# Redesigning a minibinder against an MmcQ/YjbR family protein

The starting design is a helical minibinder of 88 residues with no well-defined placement on its target, an MmcQ/YjbR family DNA-binding protein from Micromonosporaceae.

Target, possibly a single domain: MTAPGDVPPEVLDRLRPICLGLPETYEEPAWVGTRWRIRKRTIAHVLTVDPDRQPVHARAAAVGQPACLLTFRSPLDEIAGLLATGHPFYKPDWSPNVMGMVLDANTDWEEVGELLTESYCVMAPKRLAARVIPPAPPIG

Starting binder: MSAAARRALERLKRFGMGRIRSTRRLEAALYGMLLDVREVPVEEVESAAGDMREFVSIVRPKAPPEGLPRIEELSRRIEAEARRRLSR

A model of the two together, with the target as the first chain:
């Protein structure tokens, strides 16, 4: 299991309210870093990558020195578009619907909130996702 | 009807009708619509372009000002692709 000091505390302080504010999500340690899940499906995983210790993550993110990375799920139709915007997004190759981003001092945490809410809706049962995403308005 | 434009509009509604902060997600949506215009049957091309125009009309007043030139550029590319499909 990953030691708590591998992810900067300020990053965890930002991610916890976002992830744990979603219905029935829970936090647990991953092999490296911290992850949040719904019904045993991962919606977010944060880790500090050392290229000497996590070469797969480092290669996927194209980082040559320690970096803080967040991976999450995206709808398949959003993935190509996010990649086309460039940094901080990258594409991990171990699942079709996984996206990654490098976290740093310039991270837009409202953007992260939007992305992780969408990740939840990709992975959660429809009944739970509906509690986060209201149906179309009755009066247009 | 364009699936990418419909999904983009539904995502906007999930985050309310206030200020949109993420220009990258707006760009991603427009790239999805460009793919739709390239791939839908020719009789659906004009509808797909119309859905893109509706999306842009909703997001333009809410987008960060620094993102507007990119949104307009991608909108022009989608319109050009629609014209290309309809002229062939």
């Amino acid at each position: 299991m990953t030691a708590p000091g591998d992810v900067p505390p300020e990053v965890l302080d930002r991610l916890r309210p976002i992830c744990l504010g979603l219905p029935e999500t829970y936090e647990e340690p991953a092999w490296v870093g911290t992850r949040w899940r719904i019904r045993k499906r991962t919606i977010a995983h944060v880790l500090t990558v050392d290229p000497d210790r996590q070469p797969v993550h480092a290669r996927a993110a194209a980082v040559g020195q320690p970096a803080c990375l967040l991976t999450f799920r995206s709808p398949l139709d959003e993935i190509a578009g996010l990649l086309a915007t460039g940094h901080p997004f990258y594409k991990p190759d171990w699942s079709p619907n996984v996206m990654g981003m490098v976290l740093d001092a310039n991270t837009d945490w409202e953007e992260v909130g939007e992305l992780l809410t969408e990740s939840y809706c990709v992975m959660a049962p429809k009944r739970l996702a509906a509690r986060v995403i209201p149906p179309a308005p009755p009066i247009g | 009807m364009s699936a990418a434009a419909r999904r983009a509009l539904e995502r906007l509604k999930r985050f309310g009708m206030g200020r949109i902060r993420s220009t990258r997600r707006l760009e991603a949506a427009l790239y999805g619509m460009l793919l739709d215009v390239r791939e839908v049957p020719v009789e659906e091309v004009e509808s797909a372009a119309g859905d893109m125009r509706e999306f842009v009309s909703i997001v333009r007043p809410k987008a960060p000002p620094e993102g507007l030139p990119r949104i307009e550029e991608l909108s022009r590319r989608i319109e050009a692709e629609a014209r290309r499909r309809l002229s062939r």

All structures and effects on binding here are computed, and none is measured. Each round alters the parent, meaning the best design so far. Substitutions are always in the binder.

## Round 1

What follows from changing tyrosine 31 to valine, in helix 2 of the unplaced parent?

Prediction: The variant ranks lower. It also lacks a reliable pose, so contacts cannot explain the drop.

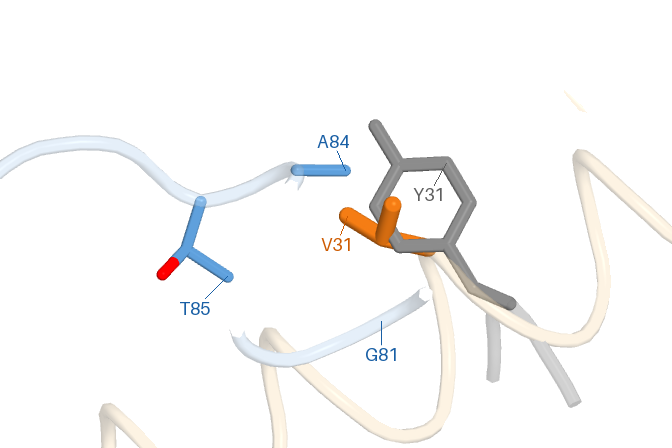
Tyrosine 31 to valine near target Gly81, Ala84 and Thr85, with the old side chain gray, the new one orange and target residues blue. Here and below, any dashes link polar atoms that lie close in one sampled model; the text follows the consensus of the predictions, so the two can differ.

## Round 2

Helices 1 and 2 have no established contacts. What happens on changing arginine 14 to tyrosine, glutamate 27 to lysine and alanine 28 to leucine?

Prediction: Predicted affinity decreases. The binder remains unplaced, and the three effects cannot be separated.

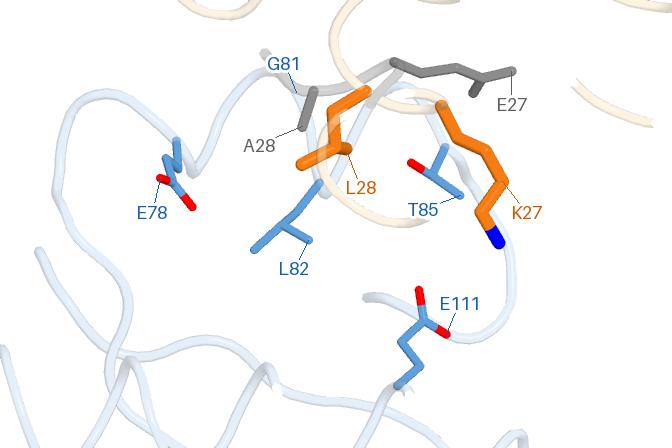
Glutamate 27 to lysine and alanine 28 to leucine, with target Gly81, Leu82 and Thr85.

## Round 3

How does helix 1, with no known partners, take arginine 11 to tyrosine and arginine 14 to methionine?

Prediction: The design is predicted to bind more weakly. Two positive charges are gone, but there is no dependable pose to show whether that matters.

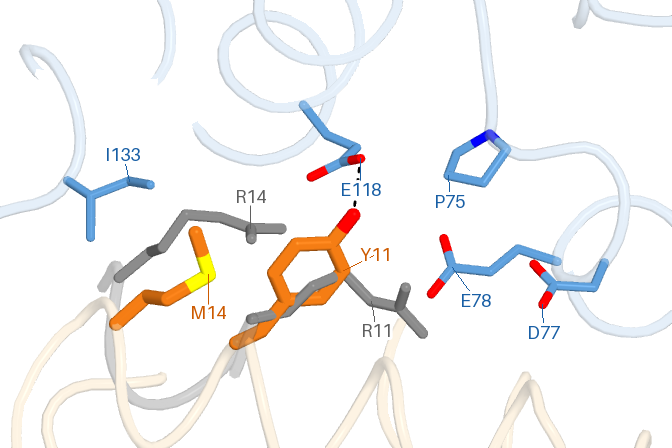
Arginine 11 to tyrosine and arginine 14 to methionine, with target Asp77, Glu78 and Glu118.

## Round 4

What about alanine 28 to glycine, again without a known contact?

Prediction: It ranks lower and stays unplaced. Glycine tends to destabilize helices, which may be the cost.

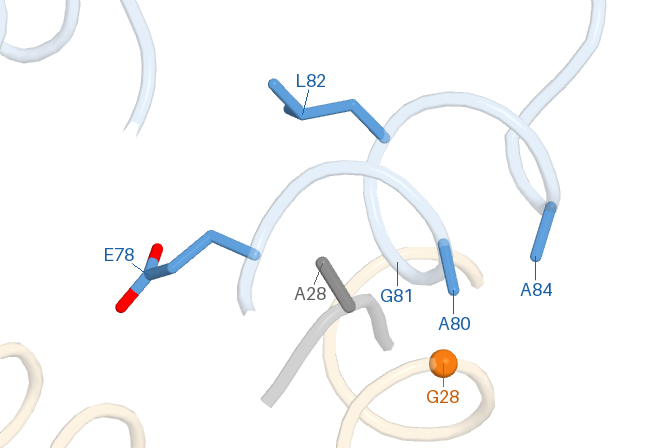
Alanine 28 to glycine, with target Gly81 and Leu82.

## Round 5

How does tyrosine 31 to glutamine compare with the unplaced parent?

Prediction: Predicted affinity decreases. This flexible polar side chain yields no clear pose to interpret.

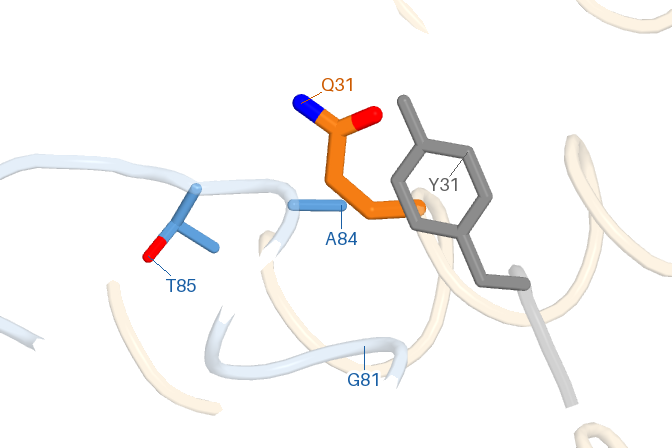
Tyrosine 31 to glutamine, with target Gly81, Ala84 and Thr85.

## Round 6

Helix 3 has no established contacts either. What comes of glutamate 44 to aspartate with isoleucine 58 to valine?

Prediction: The ranking is about unchanged. Both substitutions shorten a side chain while preserving its chemistry, and the pose remains uncertain. The starting design stays the parent.

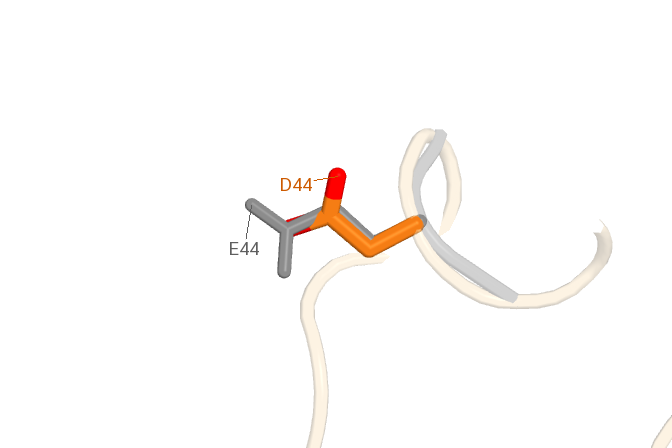
Overlay of glutamate 44 to aspartate, with no target residue near enough to draw.

## Round 7

With the parent still unplaced, what does tyrosine 31 to methionine do?

Prediction: Predicted affinity increases greatly, and this becomes the parent. The binder now has a well-defined pose, with Met31 against target Ala84. A long, flexible, nonpolar side chain may suit this small residue better than short valine or polar glutamine does.

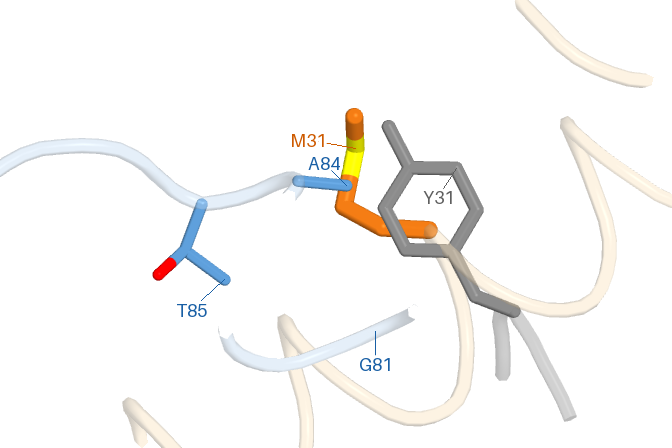
Tyrosine 31 to methionine, with target Gly81, Ala84 and Thr85.

## Round 8

Binder Arg24 lies against target Thr85, Phe89 and Glu111, forming a salt bridge with the last, and binder Glu27 touches Thr85. What follows from arginine 24 to tyrosine with glutamate 27 to histidine?

Prediction: The variant ranks far lower and loses its defined pose. Removing the salt bridge may contribute, though either substitution could be responsible.

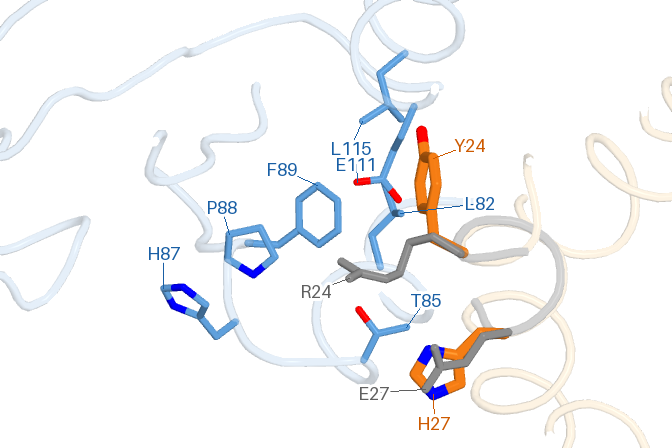
Overlay of arginine 24 to tyrosine and glutamate 27 to histidine, with target Thr85, Phe89 and Glu111.

## Round 9

Binder Lys13, in helix 1, makes no lasting contact, while Met31 touches target Ala84. What is the effect of lysine 13 to phenylalanine with methionine 31 to tyrosine?

Prediction: The design is predicted to bind more tightly, and both substitutions carry forward. Phe13 meets nonpolar target Pro137 and Ile139, Tyr31 covers Ala84 and Thr85, and binder Arg11 gains a salt bridge with target Glu78. Only Phe13 distinguishes this sequence from the start, so it evidently suffices to settle the pose, perhaps through its hydrophobic contacts.

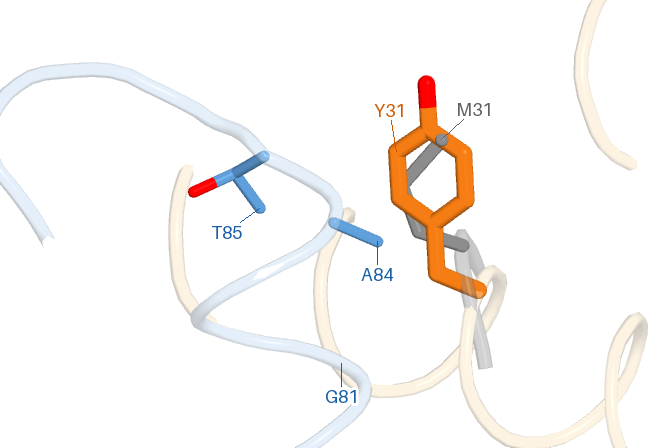
Methionine 31 to tyrosine, with target Gly81, Ala84 and Thr85.

## Round 10

Binder Arg24 keeps its contacts with target Thr85, Phe89 and Glu111 and also hydrogen-bonds to the His87 backbone. How does arginine 24 to tyrosine fare alone?

Prediction: Predicted affinity decreases sharply, and the placement becomes uncertain. This parent appears to depend on arginine's salt bridge or backbone hydrogen bond.

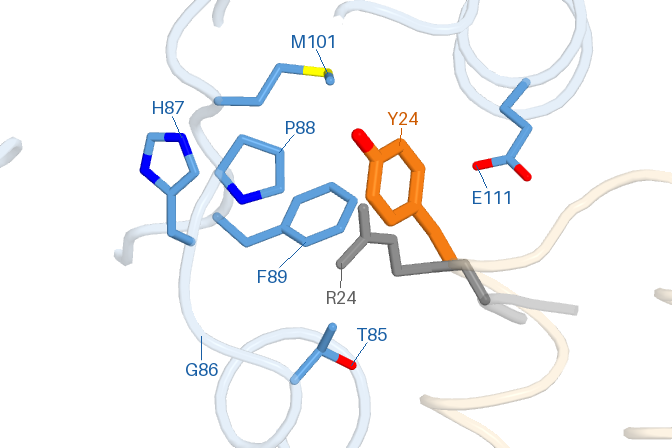
Arginine 24 to tyrosine, with target His87, Phe89 and Glu111.

## Round 11

Binder Arg24 pairs with target Glu111, and binder Ala28 rests on target Gly81 and Leu82. What happens with arginine 24 to phenylalanine and alanine 28 to glycine?

Prediction: The pair ranks far lower, with no reliable pose. Losing a charge and losing a helix-favoring methyl group could each contribute.

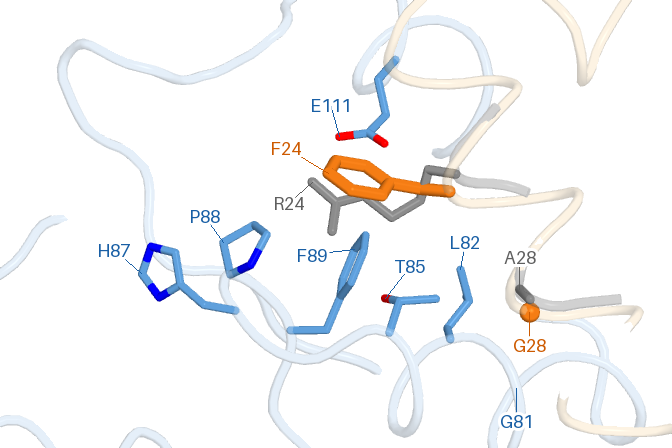
Overlay of arginine 24 to phenylalanine and alanine 28 to glycine, with target Gly81, Leu82 and Glu111.

## Round 12

Beside binder Arg24, Arg25 forms salt bridges with target Glu78 and Glu118, and Glu27 touches target Thr85. What comes of arginine 24 to phenylalanine, arginine 25 to asparagine and glutamate 27 to leucine?

Prediction: Much weaker binding is predicted, and the pose dissolves. Removing two positive charges opposite an acidic surface is a plausible cause, although no substitution is isolated.

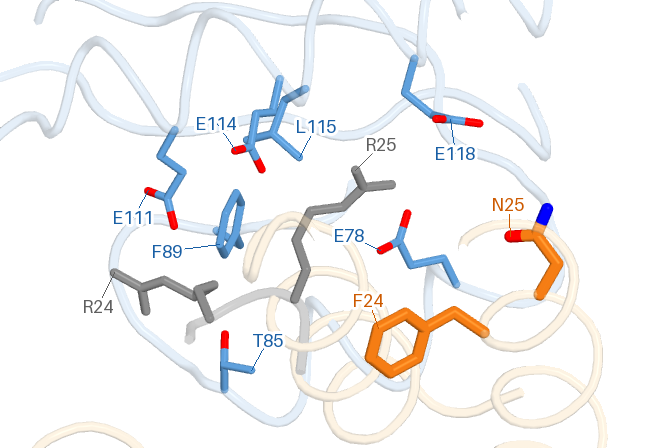
Overlay of arginine 24 to phenylalanine and arginine 25 to asparagine, with target Glu78, Glu111 and Glu118.

## Round 13

Binder Arg11 touches target Pro75 and Glu118 and forms salt bridges with Asp77 and Glu78. What does arginine 11 to leucine do?

Prediction: The variant ranks far lower. Leu11 only grazes Glu118 and cannot pair with acids, the likely reason. Binder Arg7 picks up Pro75 and a salt bridge to Glu118, but binder Arg21 loses its bridge to target Glu114, and Arg24 its bond to target His87.

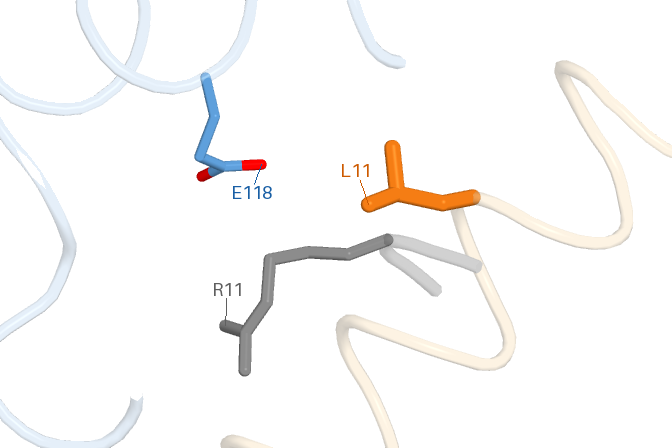
Overlay of arginine 11 to leucine, with target Glu118.

## Round 14

Binder Arg14 pairs with target Glu118 and touches Ile133, while binder Arg24 and Glu27 share target Thr85. What follows from arginine 14 to asparagine, arginine 24 to methionine and glutamate 27 to isoleucine?

Prediction: Predicted affinity decreases steeply, leaving no dependable pose. The lost salt bridges to Glu118 and Glu111 may be why, but individual effects are unresolved.

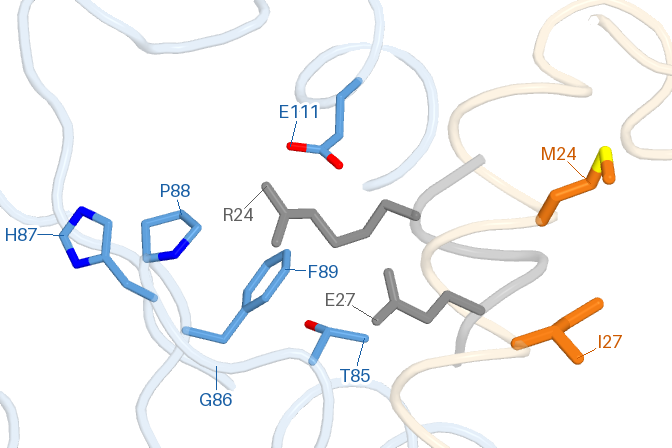
Overlay of arginine 24 to methionine and glutamate 27 to isoleucine, with target Thr85, Phe89 and Glu111.

## Round 15

Binder Met17, in a loop, has no lasting contact. Arg24 reaches target Thr85, His87, Phe89 and Glu111, and Tyr31 covers Ala84 and Thr85. What is the effect of methionine 17 to glycine, arginine 24 to tyrosine and tyrosine 31 to methionine?

Prediction: The design ranks higher, and all three carry forward. Tyr24 nestles against target Pro88, Phe89 and Met101, a hydrophobic patch suited to a ring, and touches Glu111, with a backbone hydrogen bond to it. Met31 spans Gly81, Ala84 and Thr85, while Gly17 just brushes Pro137.

Binder Phe15 gains target Glu118 and Cys121, and Ser22 hydrogen-bonds to Glu111, though Arg11 stops packing against Glu78 and Glu118. Tyr24 alone ranked far lower in round 10, so its effect depends on Gly17, Met31 or both. A more flexible loop might let the binder reseat.

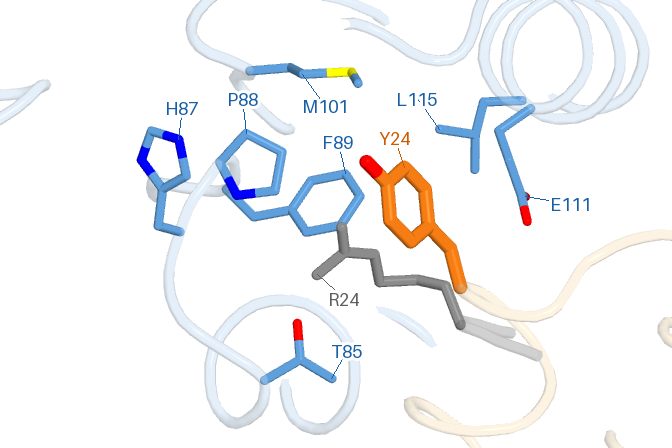
Arginine 24 to tyrosine, with target Pro88, Phe89, Met101 and Glu111.

## Round 16

Neither binder Val40, in a loop, nor Ile58, in helix 3, steadily touches the target. What about valine 40 to alanine with isoleucine 58 to valine?

Prediction: Predicted affinity is essentially unchanged, and the parent stays. The smaller residues make no lasting contacts either.

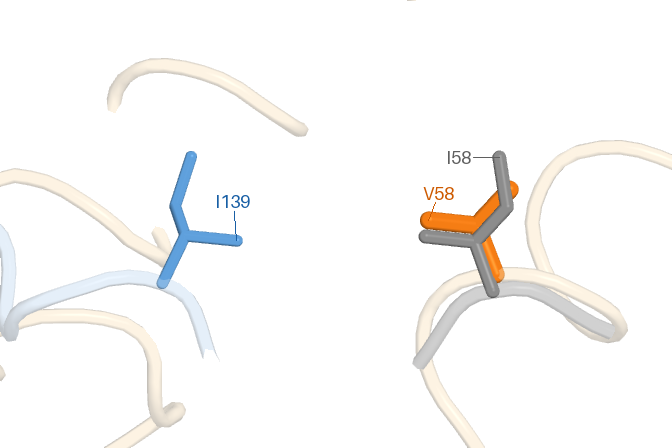
Isoleucine 58 to valine, with target Ile139.

## Round 17

Binder Tyr24 occupies the patch around target Phe89, and Met31 lies over target Gly81, Ala84 and Thr85. What happens with tyrosine 24 to glutamate and methionine 31 to arginine?

Prediction: The variant is predicted to bind far more weakly and has no clear pose. Both substitutions put charge on largely nonpolar surfaces, and Glu24 may repel target Glu111. Either could dominate.

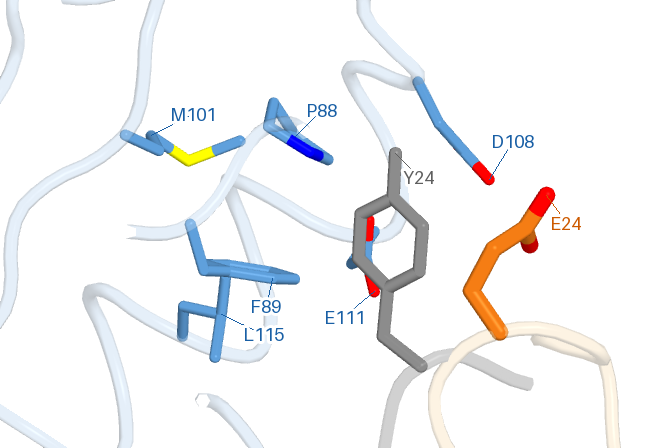
Tyrosine 24 to glutamate, with target Phe89, Met101 and Glu111.

## Round 18

Binder Arg11 now touches target Pro75 and pairs with Asp77. How does arginine 11 to histidine fare?

Prediction: It ranks lower. His11 keeps Pro75, and binder Phe15 gains target Ile133, but the salt bridge disappears. Shorter and mostly uncharged, histidine probably shares leucine's drawback.

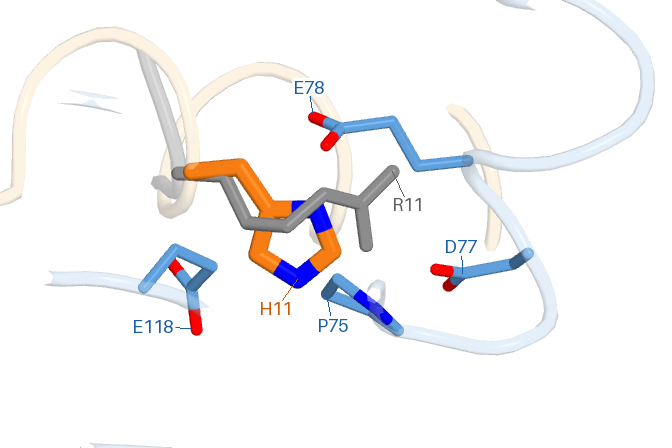
Arginine 11 to histidine, with target Pro75, Asp77 and Glu78.

## Round 19

Binder Ser87, ending helix 4, makes no lasting contact. What does serine 87 to alanine do?

Prediction: The ranking holds about level, and the parent is kept. Ala87 likewise stays clear of the target.

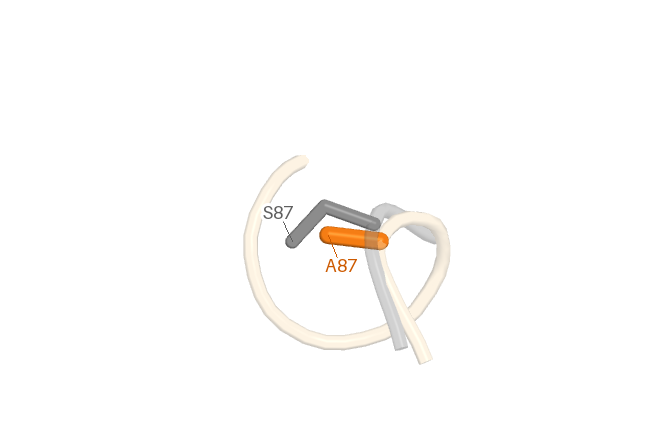
Serine 87 to alanine, with no target residue near enough to draw.

## The best design and what the target favors

The round 15 design is best, ranking far above the start with a confidently modelled interface. It carries lysine 13 to phenylalanine, methionine 17 to glycine, arginine 24 to tyrosine and tyrosine 31 to methionine.

Final binder: MSAAARRALERLFRFGGGRIRSTYRLEAALMGMLLDVREVPVEEVESAAGDMREFVSIVRPKAPPEGLPRIEELSRRIEAEARRRLSR

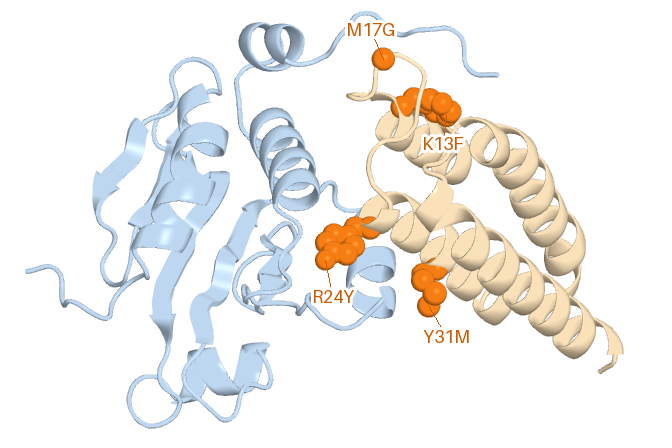
The final complex, with the target pale blue, the binder pale orange and side chains that differ from the start as orange spheres.

The predictions favor long, positive side chains facing the target's acids. Binder Arg7 and Arg11 pair with Asp77, Arg14 with Glu118, and Arg25 with Glu78, Glu114 and Glu118. Only Arg11 is tested alone. Binder Ser22 and Thr23 add hydrogen bonds to target Glu111.

They also favor close packing along helix 2: Ala28 on target Gly81 and Leu82, Glu27 on Thr85, Leu35 on Ala80, and methionine at 31 over Ala84, where tyrosine also serves alongside Phe13. Binder Phe15 adds a ring against target Thr117 and Cys121. Phe13 helps establish a pose but is not among the final steady contacts.

Position 24 depends on context: arginine is favored in the earlier parents, while tyrosine fits the Phe89 patch when Gly17 and Met31 accompany it. The predictions argue against removing the charge at 11, against glycine at 28, against valine or glutamine at 31, and against charging 24 and 31 together with glutamate and arginine. Conservative substitutions away from the interface make little difference.